The target is ADP-ribose pyrophosphatase.

Target sequence: MKGPRVAVAAVAVKDGRIVLIKRKYPPNPGRWSLPGGHVELGERLEDAVLRELKEETGLTGRVVGFLRPVEYIEAEGGEVRYHFVILVYRVEVVGDAEPRAGGDAEEAVAVPLEKALGMDLTKTTREVLAGLLPQL

Starting minibinder sequence: GRREAYRRLVEDYRRRRFLSGLGGDFDEIHRAYVPGDEEAMDELLRLLKRLDRRLEKRAASASPARRREIEELRRAVFAAIGEVSKPSPDGYV

Co-folded model of the target and the binder:
């Protein structure tokens, strides 16, 4: 297996609400996640996160900061099977549009953080959003 | 694994003769299958999702009986997506 694969995810905020998408396809179909996906060859990280936001929610955003990495490493029989680095960015939603699902998203919403934490989230999204509570 | 999921998908497609117009999609998917190549996996995943979207469109205008058959094939496509997506970080966001 080639080296680590890189993805991005957006904590995209619209009027104090966090944008989430409902996953359409495996893995975790029906669970809610931050907008995001893999970085394409030659693509800058901030462009990737804004592209994914637009594709999955129709929203235009502006990157306002880097939040954190999330690492996923899965080994089997002493051999690394998957190695992912997910770079999470804070994104401010520009304009008044409401999220509208597109791409691989079945639904898209903007909800307050506390409501988001009660939803059926992917593990990565829950970890990221739970980490935001001390900052409020 | 991926080979088994793909074989089941092709088998399910062939049983449903009213869908014969999708042979080109399966030819592209077959050609995209390259073991151990991450870029080939991304392309394969794109093609499988495109196939699902085309099946979804056909289901929308199909009789209830044909819609059920198309949805069964979509389940096989979802299984293949599940196997192909394992090395992709998209599913772990």
């Amino acid at each position: 297996m080639k080296g680590p694969r890189v993805a991005v995810a957006a904590v995209a905020v619209k009027d104090g609400r966090i944008v989430l998408i409902k996953r359409k396809y495996p893995p975790n179909p029906g669970r809610w996640s931050l907008p995001g996906g893999h970085v394409e060859l030659g693509e800058r990280l901030e462009d990737a996160v804004l592209r994914e936001l637009k594709e999955e929610t129709g929203l235009t955003g502006r990157v306002v900061g880097f939040l954190r990495p999330v690492e996923y490493i899965e080994a089997e029989g002493g051999e690394v099977r998957y190695h992912f680095v997910i770079l999470v960015y804070r994104v401010e939603v520009v304009g008044d549009a409401e999220p509208r699902a597109g791409g691989d998203a079945e639904e898209a919403v903007a909800v307050p953080l506390e409501k988001a934490l009660g939803m059926d989230l992917t593990k990565t999204t829950r970890e990221v959003l739970a980490g935001l509570l001390p900052q409020l | 694994g991926r080979r088994e999921a793909y074989r089941r998908l092709v088998e399910d497609y062939r049983r449903r003769r009213f869908l014969s117009g999708l042979g080109g999609d399966f030819d592209e998917i077959h050609r995209a299958y390259v073991p151990g190549d991450e870029e080939a996996m991304d392309e394969l995943l794109r093609l499988l999702k495109r196939l699902d979207r085309r099946l979804e469109k056909r289901a929308a205008s199909a009789s209830p009986a044909r819609r059920r058959e198309i949805e069964e094939l979509r389940r096989a496509v979802f299984a293949a997506i599940g196997e192909v997506s394992k090395p992709s970080p998209d599913g772990y966001v």

All structures and binding outcomes described here are computed predictions, and none has been measured in an experiment.

The first round makes the replacements D42->S/D52->I/I81->F in the binder. On helix 3, D42 forms a salt bridge with target R5, and D52 hydrogen-bonds to target Y25, a ring that I81 on helix 4 also touches. The combination is predicted to diminish binding, so the starting design remains the parent. F81 reaches target P26 as well as Y25, and I52 still rests against Y25, but the salt bridge and hydrogen bond are gone. The added nonpolar contact probably does not repay these polar losses.

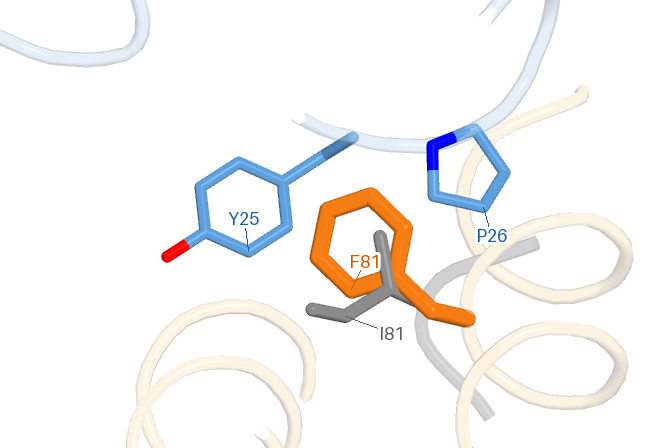
I81->F beside target Y25 and P26, with the old side chain in gray, the new one in orange and target residues in blue. Dashes in these pictures mark polar contacts in a single prediction; the text follows the consensus of the predictions, so the two can differ.

Round 2 tries E28->A/P87->G/D90->S. E28 on helix 2 has no lasting contact, P87 at the end of helix 4 leans on target Y82, and D90 in the C-terminal loop hydrogen-bonds to target R23 and H38. Predicted binding is improved, and this variant becomes the parent. The G87 backbone now hydrogen-bonds to target R5, and binder P89 gains contact with target V6. S90 lies against target G37 and H38 without the aspartate's hydrogen bonds. Glycine's flexibility may let the loop settle better, although its effect is not isolated.

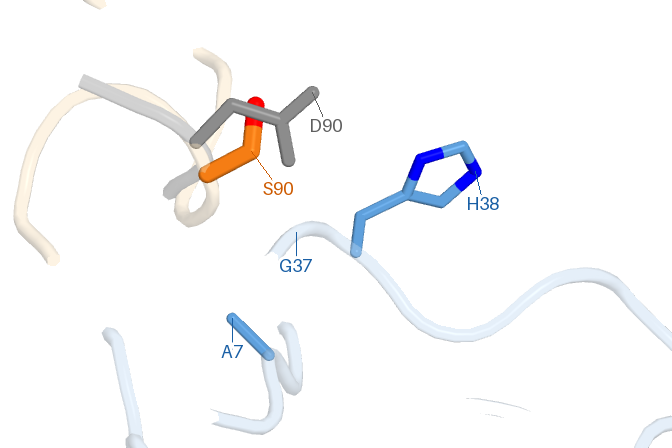
D90->S with target A7, G37 and H38.

In round 3, G87->K/S90->H changes the glycine bonded to target R5 and the serine lying on target G37 and H38. The pair is computed to be strongly unfavorable. K87 keeps the backbone bond and touches target M1, while H90 bonds to the backbone of target G36 and leaves H38. These contacts hardly explain so large a drop, though larger side chains may strain the loop.

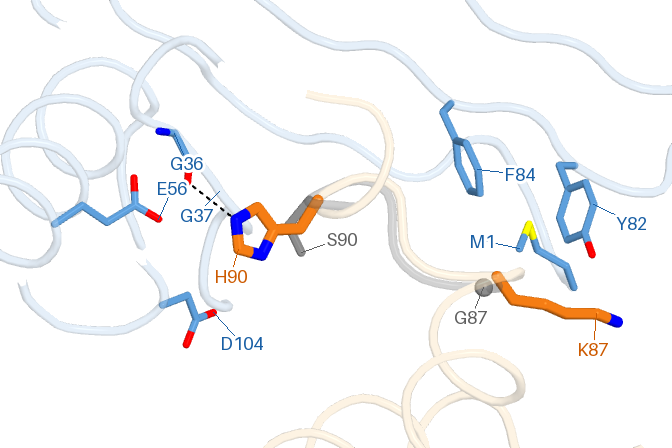
S90->H and G87->K among target M1, G36, G37, Y82 and F84.

Round 4 introduces K49->P/F78->Y. K49 on helix 3 makes a salt bridge with target D104 and a backbone hydrogen bond with target Y25, while F78 on helix 4 covers target Y25 and P26. The variant underperforms in silico. Y78 extends to target P29, but P49 retains only packing. Losing the charge pair and placing proline within a helix are both plausible costs.

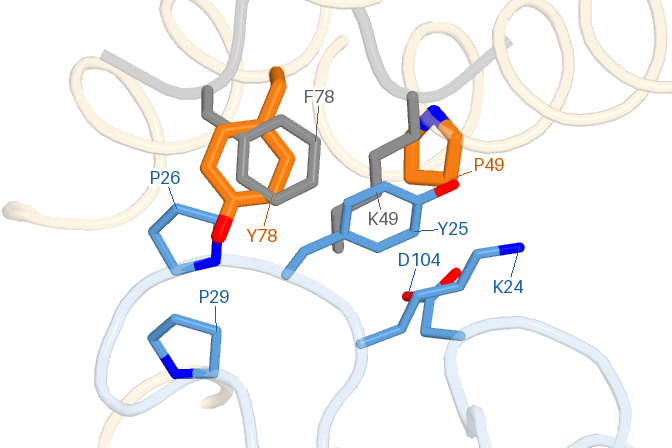
F78->Y and K49->P near target Y25, P26, P29 and D104.

Round 5 tests I81->F/Y92->N. I81 sits against target Y25 and P26. Y92, in the terminal loop, lies against target Y72 and F84 and makes a backbone hydrogen bond with target T124. Predicted binding is sharply reduced. The binder can no longer be placed reliably, so its contacts are unknown. A small polar asparagine is probably a poor partner for two aromatic rings, though F81 may contribute.

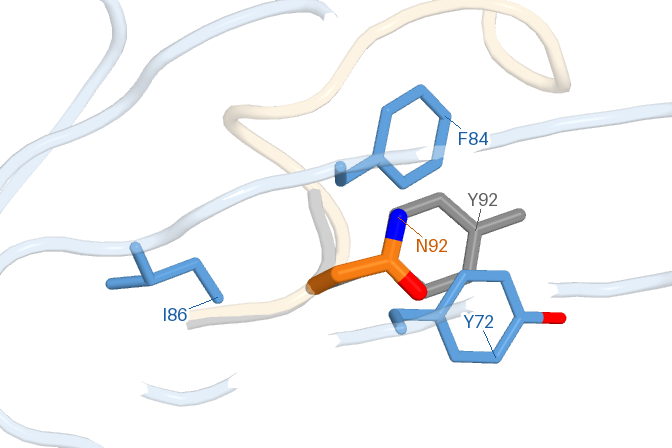
Y92->N with target Y72, F84 and I86.

The replacements of round 6, K49->A/D52->K/I81->M, alter three residues surrounding target Y25, including the lysine paired with target D104. They are predicted to impair binding severely, and no dependable arrangement of the complex emerges. Removing one charge and reversing another may undo the polar contacts around Y25.

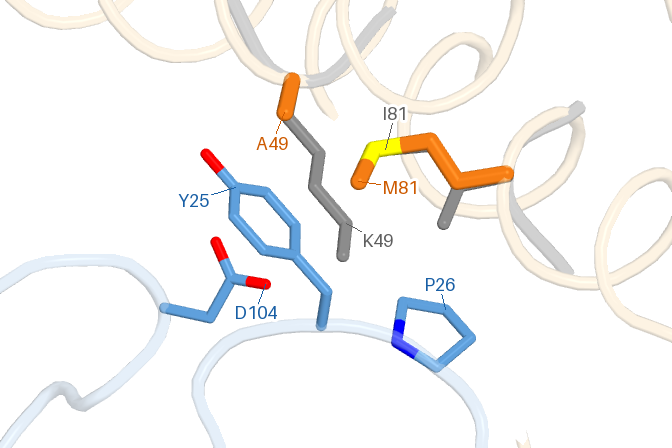
K49->A and I81->M, overlaid on the parent's pose, with target Y25, P26 and D104.

Round 7 makes D12->S/Y33->F/R58->L, on helices 1, 2 and 3 respectively, where none of the old residues has a persistent target contact. The set is predicted to boost binding and is carried forward as the parent. The new residues do not engage the target either, so contacts do not explain the gain. An effect on the binder's own fold is possible.

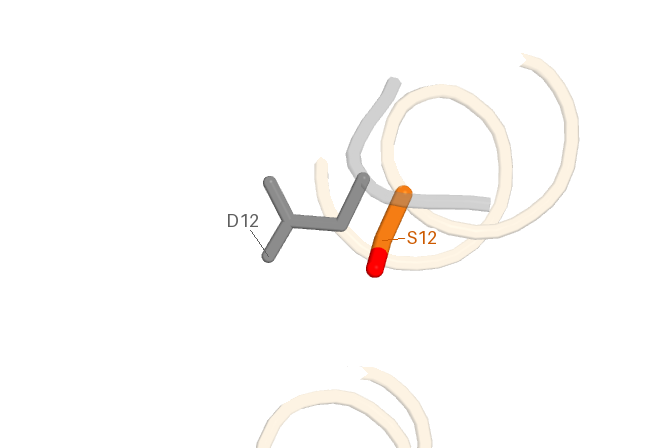
D12->S, with no target residue near enough to be drawn.

Round 8 combines P35->R/S90->D. P35 on helix 2 has no regular partner on the target, and S90 now touches only target G37. This variant outperforms the parent in silico and takes its place. R35 makes no lasting contact, whereas D90 recovers its backbone bond to target R23 and its bonds to the side chain and backbone of target H38. Binder K86 also regains target Y82. The restored network is the likeliest cause, suggesting that round 2 succeeded despite its serine.

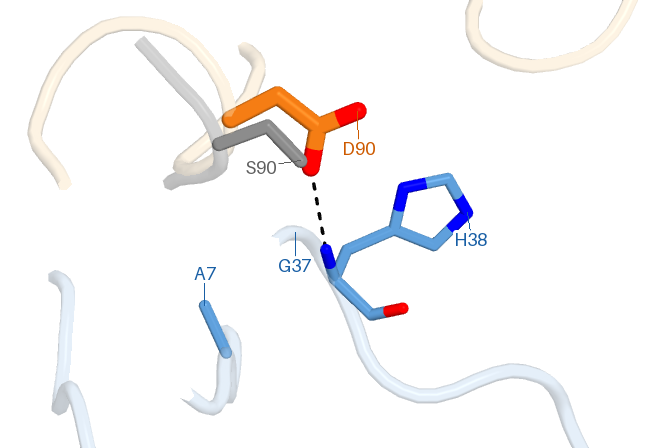
S90->D next to target A7, G37 and H38.

In round 9, the replacements are F78->M/I81->K/V93->S. F78 and I81 share target Y25 and P26, while the terminal V93 nestles against target L34 and G36 and makes a backbone bond with target T122. The result is computed to be highly unfavorable, with no trustworthy placement of the binder. Lysine and serine probably weaken two nonpolar patches at once.

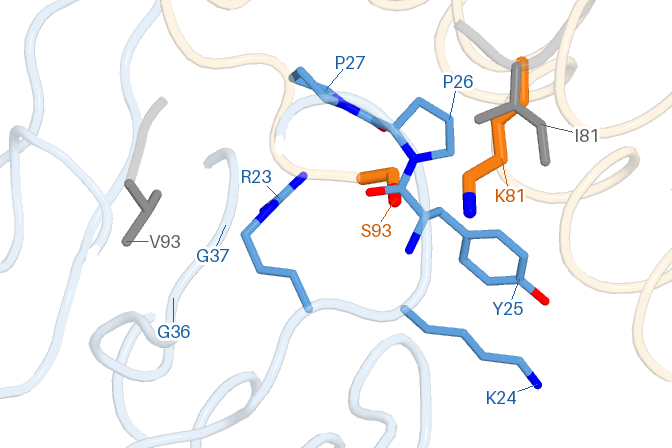
V93->S and I81->K, superimposed on the parent's pose, with target residues including Y25, P26 and G36.

Round 10 applies L45->V/D90->S. L45 on helix 3 has no stable target contact, and D90 holds target R23 and H38. Predicted binding is reduced. S90 touches only target G37, and binder P89 trades target H38 for V6. This supports a preference for aspartate, although valine, a weaker helix former than leucine, may add to the cost.

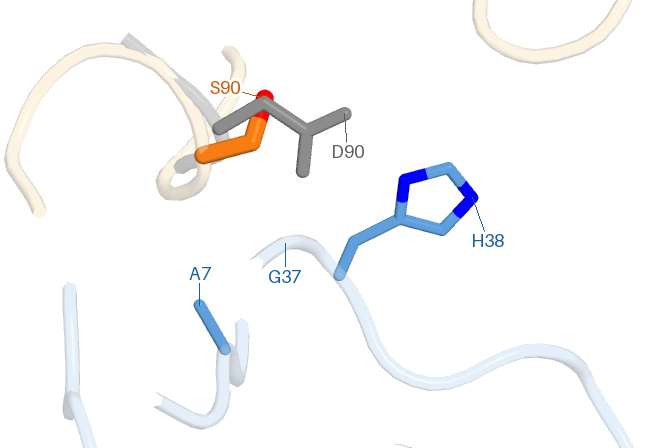
D90->S alongside target A7, G37 and H38.

Round 11 examines R17->P/D90->S/G91->A. R17 lies in a loop without lasting target contact, D90 bonds to target R23 and H38, and G91 only grazes target R23, P27 and N28. Predicted binding is essentially unchanged, and the parent is kept. S90 again lacks the hydrogen bonds, but A91 rests on target P27. That contact, or an indirect effect of P17, may offset the loss.

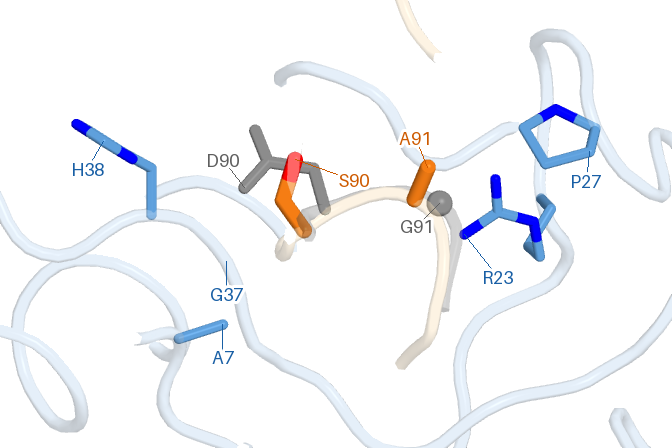
D90->S and G91->A with target A7, R23, P27, G37 and H38.

Round 12 brings in D52->E/E56->P/D90->E. In the parent, D52 bonds to target Y25, E56 on helix 3 pairs with target K24, and D90 bonds to target R23 and H38. The changes are predicted to diminish binding. Binder E52 keeps Y25 and takes over the K24 salt bridge that P56 cannot make. E90 retains a hydrogen bond to H38 but comes close to the target's own E52 and D104. Charge repulsion and a proline in the helix could each be responsible.

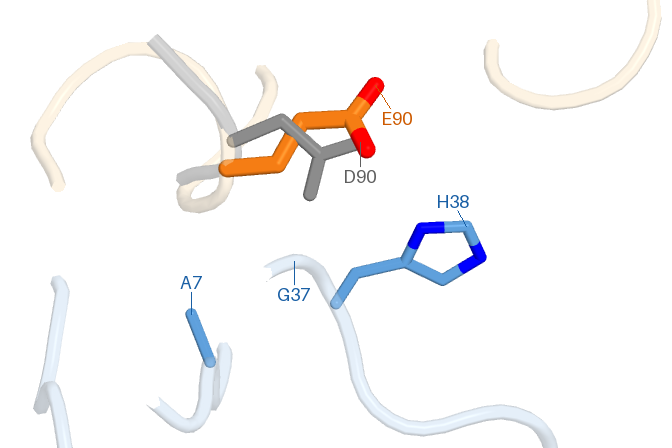
D90->E near target A7, G37 and H38.

Round 13 uses D42->S/F78->R/Y92->M. D42 pairs with target R5 and touches target H38, F78 covers target Y25 and P26, and Y92 meets target Y72 and F84. The variant underperforms by a wide margin in silico. S42 loses its contacts and binder V93 leaves target L34, while R78 and M92 keep their predecessors' partners. Beyond the lost salt bridge, flexible chains may fit these ring-rich surfaces less well than aromatic side chains do.

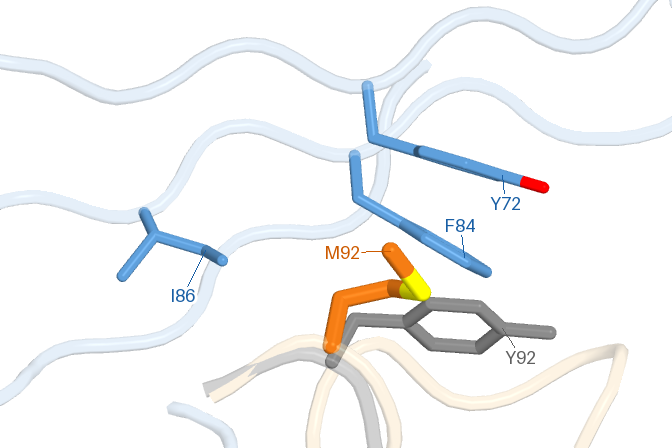
Y92->M beside target Y72, F84 and I86.

In round 14, K86->F/P89->D/D90->I replaces the lysine on target Y82, the loop proline lodged among target R5, A7, H38 and F84, and the aspartate bonded to target R23 and H38. It is predicted to impair binding greatly. The binder shifts: I90 occupies much of the proline's former site, D89 pairs with target R23, and F86 meets target R81. Backbone bonds to target R5 and T124 disappear. The proline's site appears to prefer a nonpolar occupant, even at the expense of the loop's alignment.

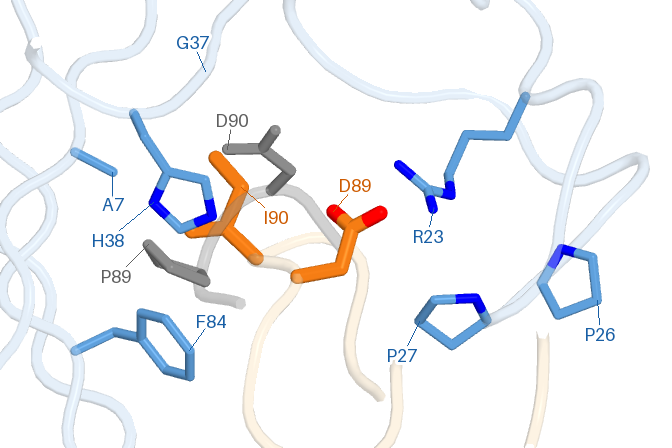
D90->I and P89->D among target A7, R23, P27, H38 and F84.

Round 15 makes E56->R/S85->Q/S88->P. Binder E56 forms the salt bridge with target K24, S85 on helix 4 brushes target P26 and P27, and S88 in the loop lightly meets target R5 and F84. Predicted binding falls steeply, and the complex is too uncertain for contacts to be read. Arginine may repel K24, and proline may distort the loop.

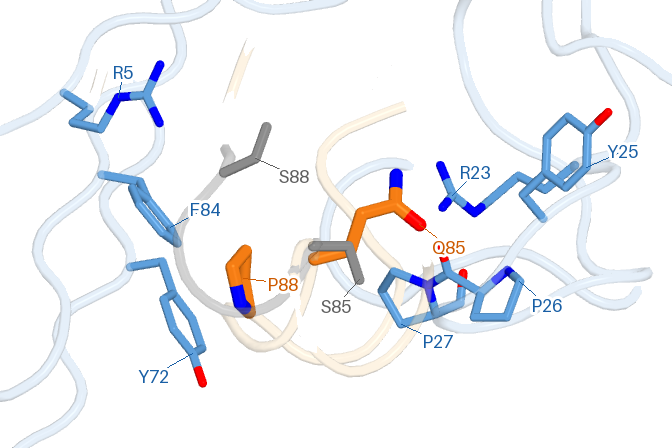
S88->P and S85->Q, placed on the parent's pose, near target R5, P26, P27 and F84.

Round 16 tries S85->L/S88->W/Y92->N, changing the same two peripheral serines and the tyrosine that lies on target Y72 and F84. The set is computed to be very unfavorable, leaving the binder's position unresolved. Both variants containing N92 behave this way, which points to the lost ring, although bulk at 85 and 88 could also crowd the interface.

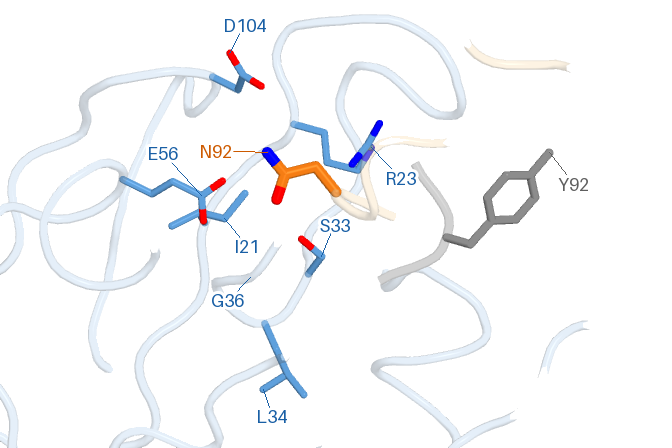
Y92->N, overlaid on the parent's pose, with target residues including I21, R23, L34 and G36.

The best design is the parent established in round 8, whose predicted binding is far better than that of the starting design. It carries D12->S/E28->A/Y33->F/P35->R/R58->L/P87->G, with position 90 returned to aspartate, and its interface is modelled with confidence.

Final sequence: GRREAYRRLVESYRRRRFLSGLGGDFDAIHRAFVRGDEEAMDELLRLLKRLDRRLEKLAASASPARRREIEELRRAVFAAIGEVSKGSPDGYV

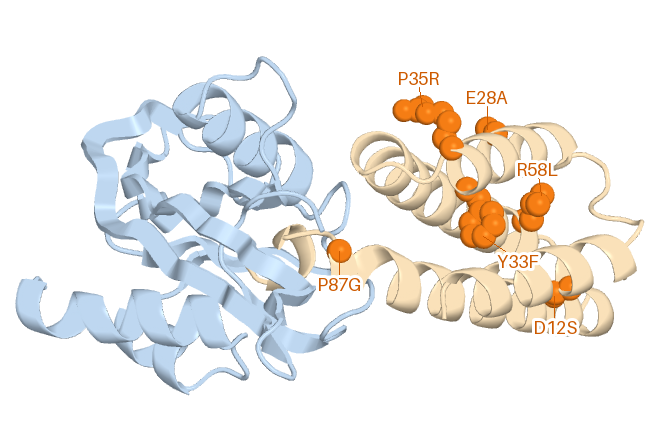
The final complex, with the target in pale blue, the binder in pale orange and side chains that differ from the start as orange spheres.

The predictions favor a binder that holds this target in two main places. In the terminal loop, they favor a compact nonpolar P89 against target A7 and F84, an aromatic Y92 against target Y72 and F84, and a hydrophobic V93 beside target L34. Aspartate appears best at 90, where it bonds to target H38, though serine is tolerated in some combinations. Glycine at 87 suits the entry to this loop. On the helices, hydrophobic F78 and I81 cover target Y25 and P26, and D52 hydrogen-bonds to Y25. Complementary charges complete the interface: E38 and D42 face target R5, K49 faces target D104, and E56 faces target K24.

The predictions disfavor variants that put polar residues at the nonpolar anchors, remove or reverse those charges, add proline to helix 3, or add bulk at positions 85 to 90. Because every round changes several residues together, these preferences for individual positions remain inferences.